User: The target is an IrrE N-terminal-like domain-containing protein from Actinomycetes.

Target sequence: MWDPQRTADEYGVPVHVVRLPDGLAGCTDGAQVWVDDRLTHTERRCTLAHELVHVWAGHTGHQSPKVEAWVRRTTTRLLLRGHDVERVLRTEPTLWDAAERLGVTVPVLTDHLHTTQGAHLSRVK

Starting minibinder: NNLTLKEIFQLAEKNEEARRIAFKLLVEKYKKGELENLDDFQKDMLISMLEQFIESKGVTEEEREQAEEIIKALEQ

Co-folded model of the target and the binder:
């Protein structure tokens, strides 16, 4: 399972765990990352991964919806790397249990399914 | 032509002209065998960049084939 904190350390990206304003899980100035100190381990993993994509891409301010969608897709690829997501979905009783097994939040797993398996999921209702 | 991989990636994000230059630099690194020791993070970032490049306007068939070849190599 990929660890975004190790990647941040390897690339010299400082990560600050601090109290952020309500509703803000993380942010970046393009060189370093701040994550909210109230996040669960899984939420921190997903949030740090998201901010690292911005840092690596050189994003320093507001990004267009198209760029944000690319960031989310890239983040999901990194977080789910090396997992057989379809097998986990077949063996776990709920989407929540599958997300927990995969070490991601439900929104991250849902984003993955909508972009790679949307037609399949709509059929399996 | 001595840009690091991160610098090439950041160049690609500036505008469409810069993206094409970044792509050419990436292809040259690939041909020189300079993409062989990448970690999984670097591989996934490059795959995502190349997929975005393929979707951009004005990409030639040759450029698409080069990008797809590099993606396939990174997925090994």
């Amino acid at each position: 399972m990929w660890d975004p904190q190790r990647t941040a350390d390897e690339y010299g990206v400082p990560v600050h765990v601090v109290r952020l304003p309500d509703g803000l899980a993380g942010c970046t100035d393009g060189a370093q990352v701040w994550v909210d100190d109230r996040l669960t381990h899984t939420e921190r993993r997903c949030t740090l991964a998201h901010e690292l994509v911005h840092v690596w891409a050189g994003h320093t301010g507001h990004q267009s919806p198209k760029v944000e969608a690319w960031v989310r897709r890239t983040t999901t690829r990194l977080l789910l790397r090396g997992h057989d997501v379809e097998r986990v979905l077949r063996t776990e009783p709920t989407l929540w249990d599958a997300a927990e097994r995969l070490g991601v939040t439900v929104p991250v797993l849902t984003d993955h399914l909508h972009t790679t398996q949307g037609a399949h999921l709509s059929r399996v209702k | 032509n001595n840009l690091t991989l991160k610098e090439i990636f950041q160049l690609a994000e500036k505008n469409e002209e810069a993206r094409r230059i970044a792509f050419k630099l990436l292809v040259e690194k690939y041909k020189k065998g300079e993409l062989e020791n990448l970690d999984d993070f670097q591989k996934d970032m490059l795959i995502s960049m190349l997929e975005q490049f393929i979707e951009s306007k004005g990409v030639t068939e040759e450029e698409r084939e080069q990008a797809e070849e590099i993606i396939k190599a990174l997925e090994q």

All structures and changes in binding here are computed predictions, not measurements.

What happens on swapping the binder's glutamate 13 to glutamine?

Advisor: Predicted binding is greatly improved. In the first helix, Glu13 hydrogen-bonds to the target's His59, whereas Gln13 rests against the target's Ala57 and Trp70. A neutral amide is probably easier to settle beside these nonpolar groups than a charge. The swap is kept.

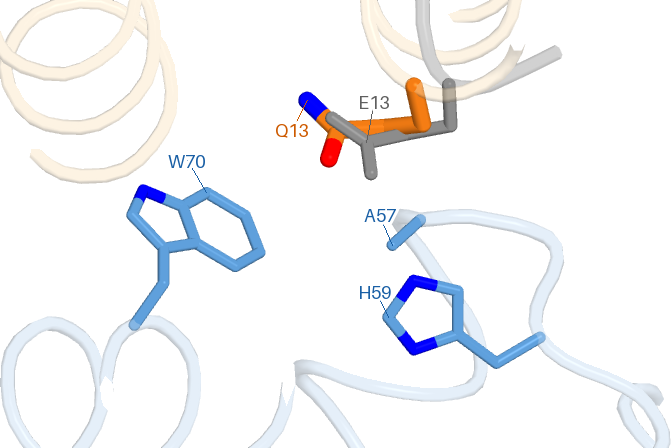
Glutamate 13 to glutamine near the target's Ala57, His59 and Trp70, with the old side chain gray, the new one orange and target residues blue. Here and below, any dashes link polar atoms that lie close in one sampled model; the text counts only contacts that most of the models share.

User: What about serine 48 to aspartate, in the third helix?

Advisor: The design ranks far worse and is dropped. Ser48 fits against the target's Trp70 and Thr74, hydrogen-bonding to both. With aspartate, no reliable bound arrangement emerges, perhaps because this snug site cannot take a larger, charged group.

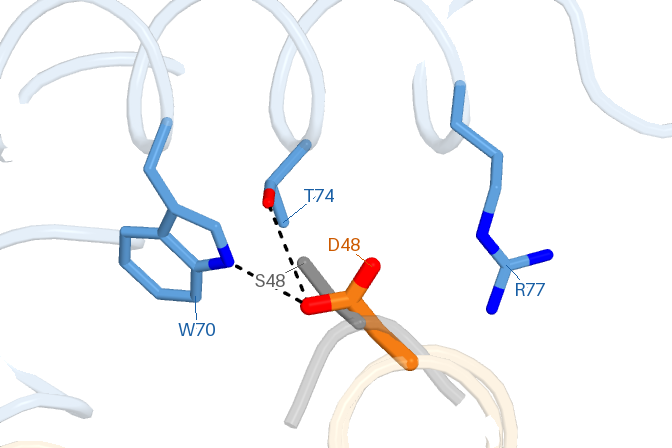
Serine 48 to aspartate, with the target's Trp70, Thr74 and Arg77.

User: And glutamine 52 to arginine, a turn further along?

Advisor: Predicted binding is reduced, so Gln52 stays. Both side chains lie against the target's Trp70, and the binder's Gln42 even picks up contact with the target's Trp56. The contacts do not explain the decline.

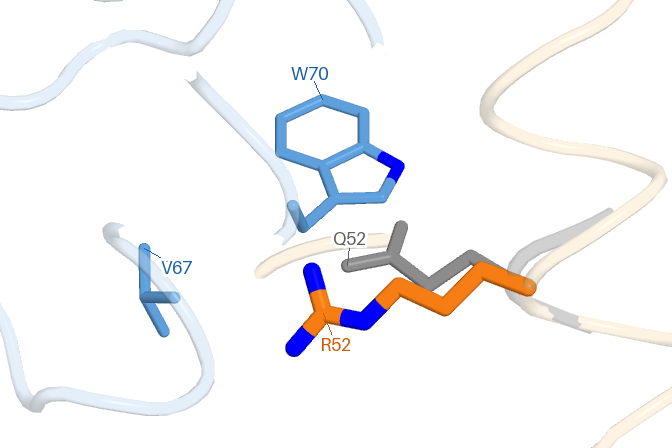
Glutamine 52 to arginine, with the target's Val67 and Trp70.

User: How does lysine 6 to glutamine fare together with aspartate 44 to valine?

Advisor: This ranks better and becomes the best design so far. Gln6 keeps lysine's contact with the target's Trp56 and adds a hydrogen bond to its backbone. Val44 gives up a salt bridge to the target's Arg81 but still touches Arg77, Leu78 and Arg81, whose carbon chains can suit a nonpolar neighbor. The binder's Leu74 also gains a backbone hydrogen bond to Arg81. Neither swap can be credited alone.

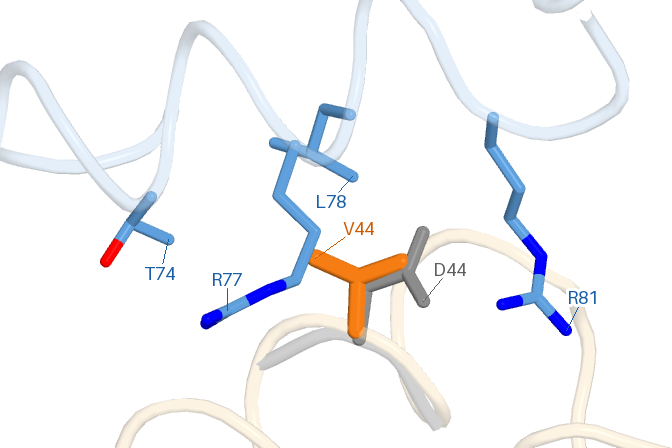
Aspartate 44 to valine, with the target's Thr74, Arg77, Leu78 and Arg81.

User: Suppose the new glutamine 6 goes to threonine?

Advisor: That ranks worse, and Gln6 is retained. Threonine still touches the target's Trp56 but loses the hydrogen bond to its backbone, probably because it is too short to reach.

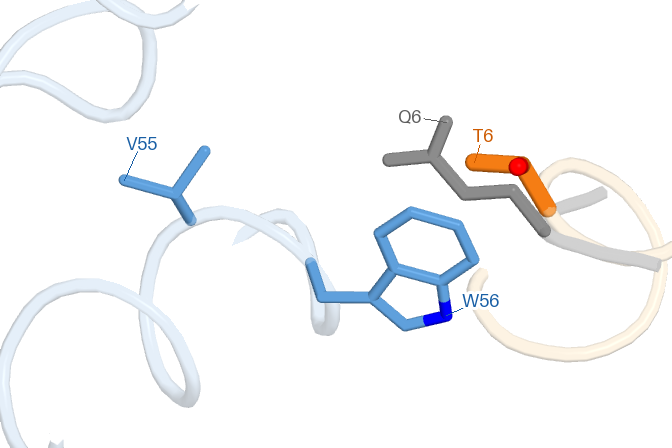
Glutamine 6 to threonine, with the target's Val55 and Trp56.

User: What about asparagine 1 to serine, aspartate 39 to proline and valine 44 back to aspartate?

Advisor: Predicted binding is essentially unchanged, so none is adopted. Position 1 has no lasting contact with the target. In the loop before the third helix, Pro39 removes a negative charge near the target's Glu10 but also a hydrogen bond to its Tyr11. Asp44 restores the salt bridge to the target's Arg81, while the binder's Leu74 loses its bond there. These effects may cancel, or each may be small.

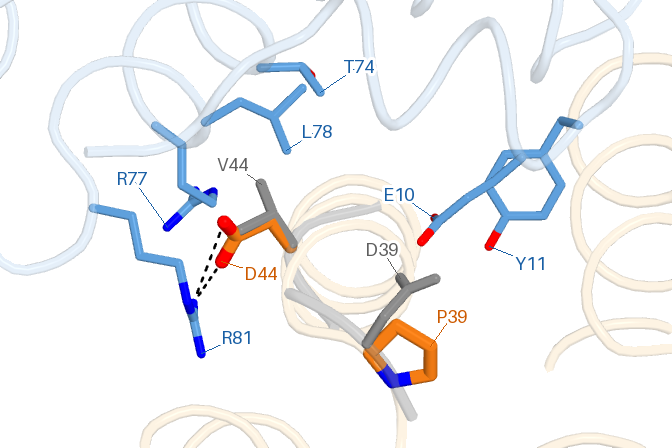
Valine 44 to aspartate and aspartate 39 to proline, with the target's Glu10, Tyr11, Arg77, Leu78 and Arg81.

User: And asparagine 1 to serine alone?

Advisor: It ranks about the same, and Asn1 stays. Neither residue engages the target steadily from this end of the chain.

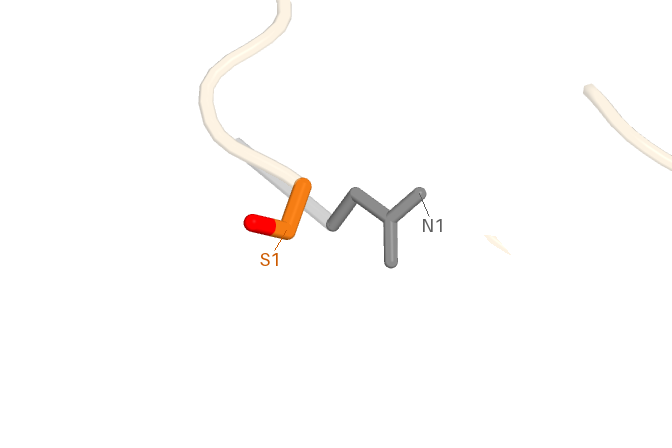
Asparagine 1 to serine, with no target residue close enough to be drawn.

User: What comes of phenylalanine 9 to alanine, glutamine 10 to glycine and glutamate 51 to asparagine?

Advisor: Predicted binding is sharply reduced, and all are discarded. Previously, Phe9 covers the target's Trp56, Ala57 and Trp70, Gln10 hydrogen-bonds to the Trp56 backbone, and Glu51 forms a salt bridge with the target's Arg77. The variant has no dependable placement on the target. Glycine may also loosen the first helix, but the swaps' effects cannot be separated.

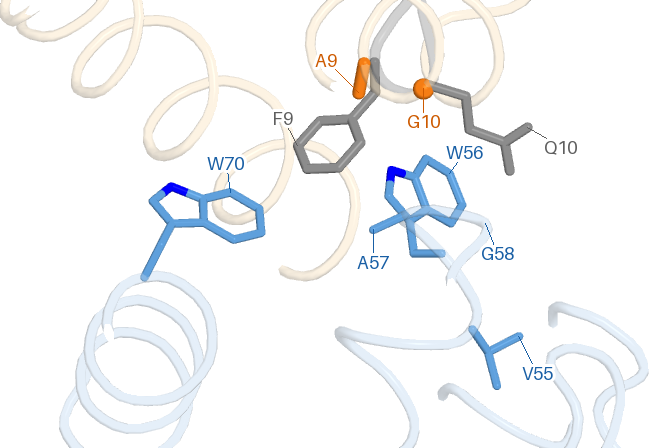
Glutamine 10 to glycine and phenylalanine 9 to alanine, laid onto the earlier design's pose, with the target's Trp56, Ala57, Gly58 and Trp70.

User: How about just phenylalanine 9 to valine?

Advisor: Predicted binding is improved, making this the best design so far. Val9 touches only the target's Trp56, giving up Ala57 and Trp70. However, the binder's Gln13 now meets Trp70, and its Phe41 gains the target's Tyr11 and Leu52, though its Met45 loses the target's Thr74. A smaller nonpolar side chain may let the neighbors seat more closely.

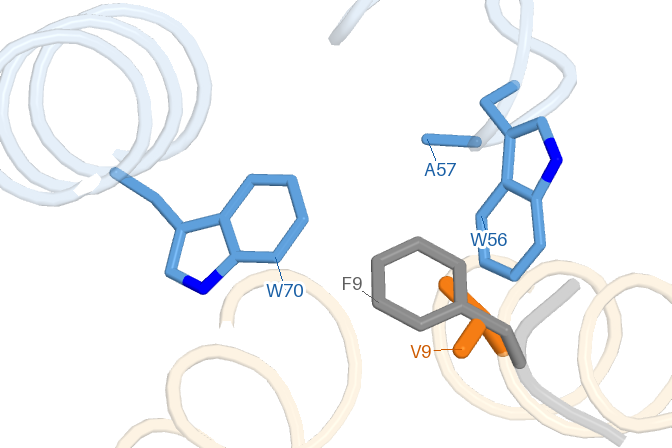
Phenylalanine 9 to valine, with the target's Trp56, Ala57 and Trp70.

User: What about leucine 5 to proline, aspartate 39 to proline and aspartate 40 to asparagine?

Advisor: The design ranks better, and all three carry forward. Pro5, like leucine, only grazes the target's Trp56. Pro39 makes no lasting contact, shedding both the bond to the target's Tyr11 and the charge near its Glu10. Asn40 holds the target's Arg81 by a hydrogen bond instead of a salt bridge. The binder's Val9, Gln42 and Met45 regain contact with the target's Ala57, Trp56 and Thr74, respectively. Prolines near helix starts may steady the binder, but no swap is isolated.

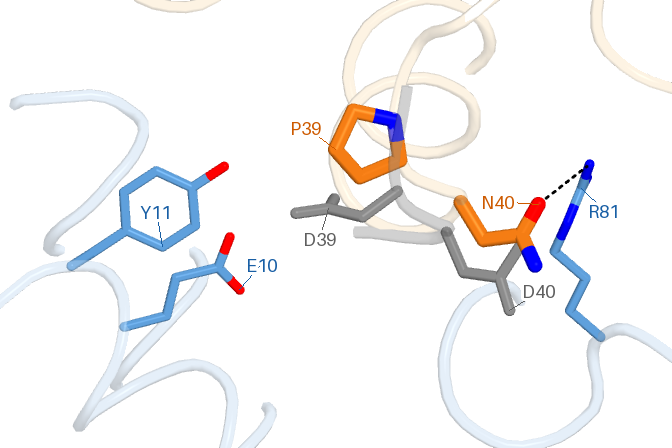
Aspartate 40 to asparagine and aspartate 39 to proline, with the target's Glu10, Tyr11 and Arg81.

User: And glutamine 10 to serine, valine 44 to isoleucine and serine 48 to arginine?

Advisor: This ranks far worse and is set aside. Ser10 bonds to the backbone of the target's Ala57 instead of Trp56, and the binder's Gln6 and Gln13 lose their bonds to the target's Trp56 and His59. Ile44 keeps valine's contacts. Arg48 still meets the target's Trp70 and Thr74, but replaces a hydrogen bond to its Arg77 with a nearby like charge. Repulsion and crowding there plausibly contribute.

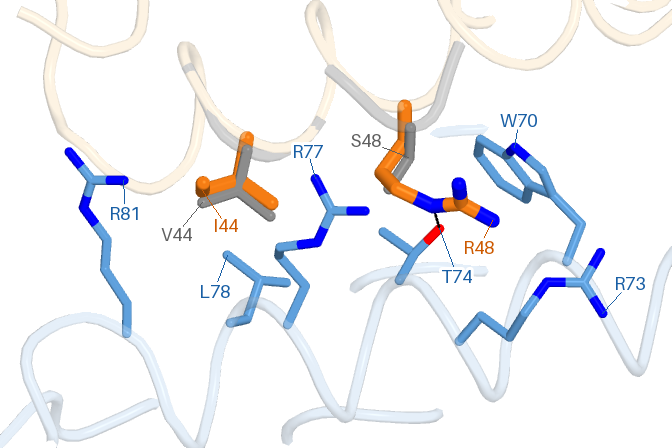
Serine 48 to arginine and valine 44 to isoleucine, with the target's Trp70, Thr74, Arg77, Leu78 and Arg81.

User: What if glutamine 10 to serine comes with glutamate 75 to serine instead?

Advisor: Predicted binding is reduced, so neither is kept. Ser10 only brushes the target's Ala57 and Gly58, and the bonds from both binder positions 6 and 10 to the target's Trp56 backbone disappear. Position 75, in the fourth helix, hardly reaches the target's Arg81 either way, so the shortening at position 10 is the likelier cause.

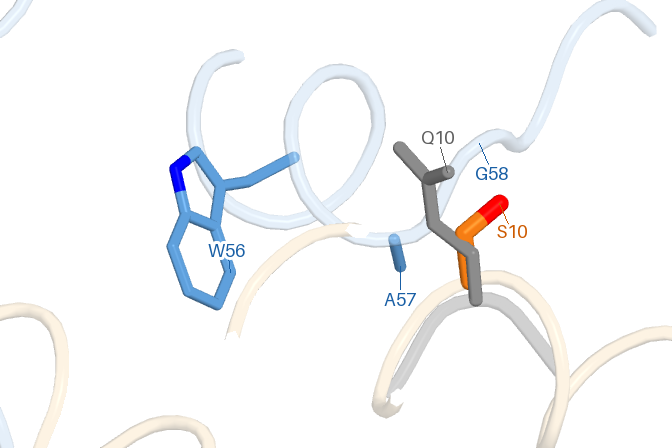
Glutamine 10 to serine, with the target's Trp56, Ala57 and Gly58.

User: How do glutamine 6 to arginine and glutamate 75 to arginine compare?

Advisor: They leave predicted binding about level, and the best design so far stands. Arg6 keeps the contact and backbone bond with the target's Trp56 and also bonds to the backbone of its Val55. Arg75 has no steady partner, while the binder's Glu55 gains a salt bridge to the target's Arg73. Position 6 seems to accept another long hydrogen-bond donor, though added contacts bring no clear gain.

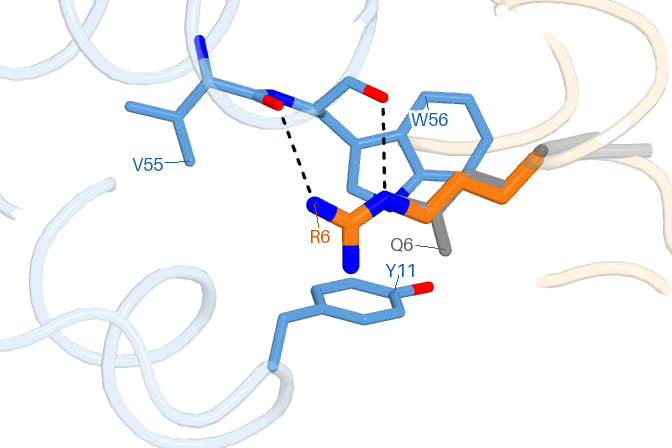
Glutamine 6 to arginine, with the target's Tyr11, Val55 and Trp56.

User: What about glutamine 6 to methionine, glutamine 13 to tyrosine and phenylalanine 41 to methionine?

Advisor: Predicted binding is greatly reduced, and the set is dropped. Met6 cannot donate the hydrogen bond to the target's Trp56 backbone. Tyr13 bonds to the target's Trp70 but leaves Ala57 and His59. In the third helix, Phe41 fills a largely nonpolar pocket formed by the target's Trp2, Thr7, Tyr11, Leu52, Trp56 and Leu78, where Met41 reaches only Tyr11, Trp56 and Leu78. A broad ring probably fills it better, although any of these swaps could contribute.

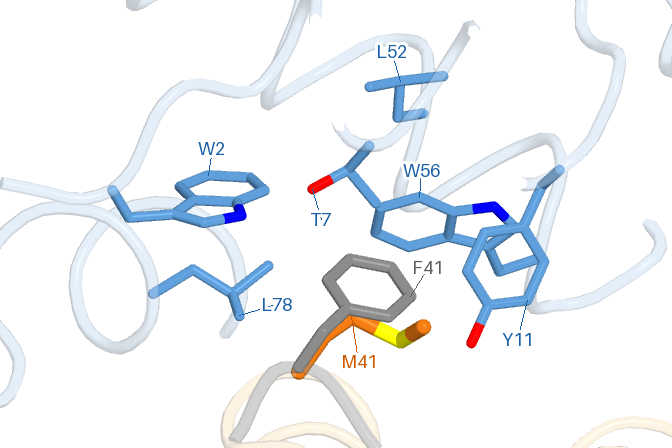
Phenylalanine 41 to methionine, with the target's Trp2, Thr7, Tyr11, Leu52, Trp56 and Leu78.

User: And glutamine 10 to tyrosine?

Advisor: It ranks worse, so Gln10 remains. Tyrosine touches the target's Gly58 but loses Ala57 and the hydrogen bond to the Trp56 backbone. Taken with serine, this suggests that the site favors glutamine's particular reach and flexibility.

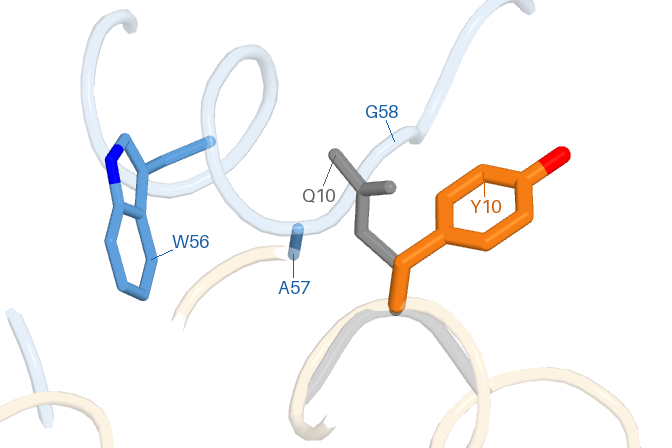
Glutamine 10 to tyrosine, with the target's Trp56, Ala57 and Gly58.

User: What does methionine 45 to tyrosine do?

Advisor: The design ranks far worse, and Met45 stays. Methionine nestles among the target's Val53, Trp56 and Thr74. Tyrosine keeps these contacts, adds Leu78 and bonds to the backbone of Leu52 and Val53. Yet the binder's Gln13 and Asn40 lose their bonds to the target's His59 and Arg81, and its Phe41 loses Leu52. The rigid ring may push the surrounding interface out of place.

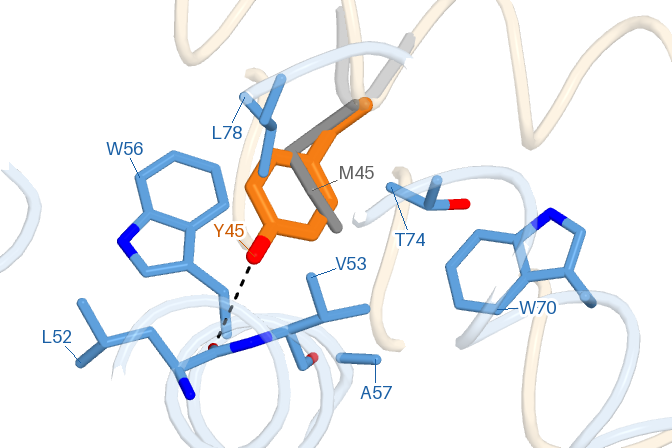
Methionine 45 to tyrosine, with the target's Leu52, Val53, Trp56, Thr74 and Leu78.

User: Which design is best overall?

Advisor: It is the one carrying Pro5, Gln6, Val9, Gln13, Pro39, Asn40 and Val44. It ranks far better than the start, and its interface is predicted with confidence.

Final sequence: NNLTPQEIVQLAQKNEEARRIAFKLLVEKYKKGELENLPNFQKVMLISMLEQFIESKGVTEEEREQAEEIIKALEQ

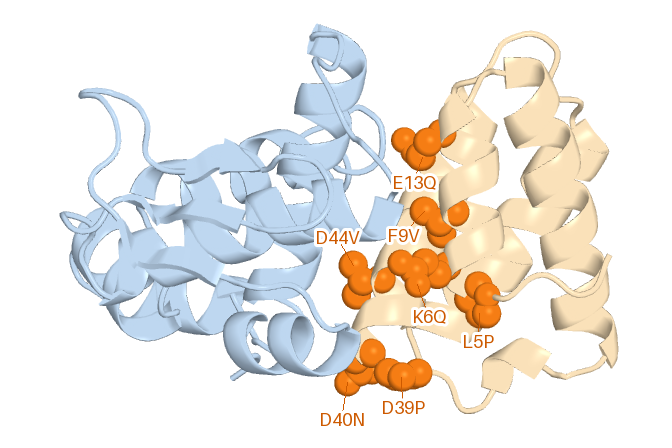
The whole final complex, with the target pale blue, the binder pale orange and side chains that differ from the start as orange spheres.

User: So what does this target want from a binder?

Advisor: The predictions favor a close nonpolar fit around the target's Trp56, bordered by hydrogen bonds. On the binder's third helix, that means an aromatic Phe41 in the pocket, a flexible Met45 beside it, and a small Ser48 and neutral Gln52 against the target's Trp70. The binder's Glu51 pairs with the target's Arg73 and Arg77, and Asn40 bonds to its Arg81, while position 44 appears to accept valine or aspartate.

On the first helix, they favor a compact Val9, a neutral Gln13, and long donors that reach the target's Trp56 backbone: glutamine at 10, and glutamine or apparently arginine at 6.

They disfavor short side chains at 6 and 10, tyrosine at 10 or 45, arginine at 52, and larger, charged residues at 48. Extra contacts at one position are no guarantee of better predicted binding, especially when neighboring residues lose theirs.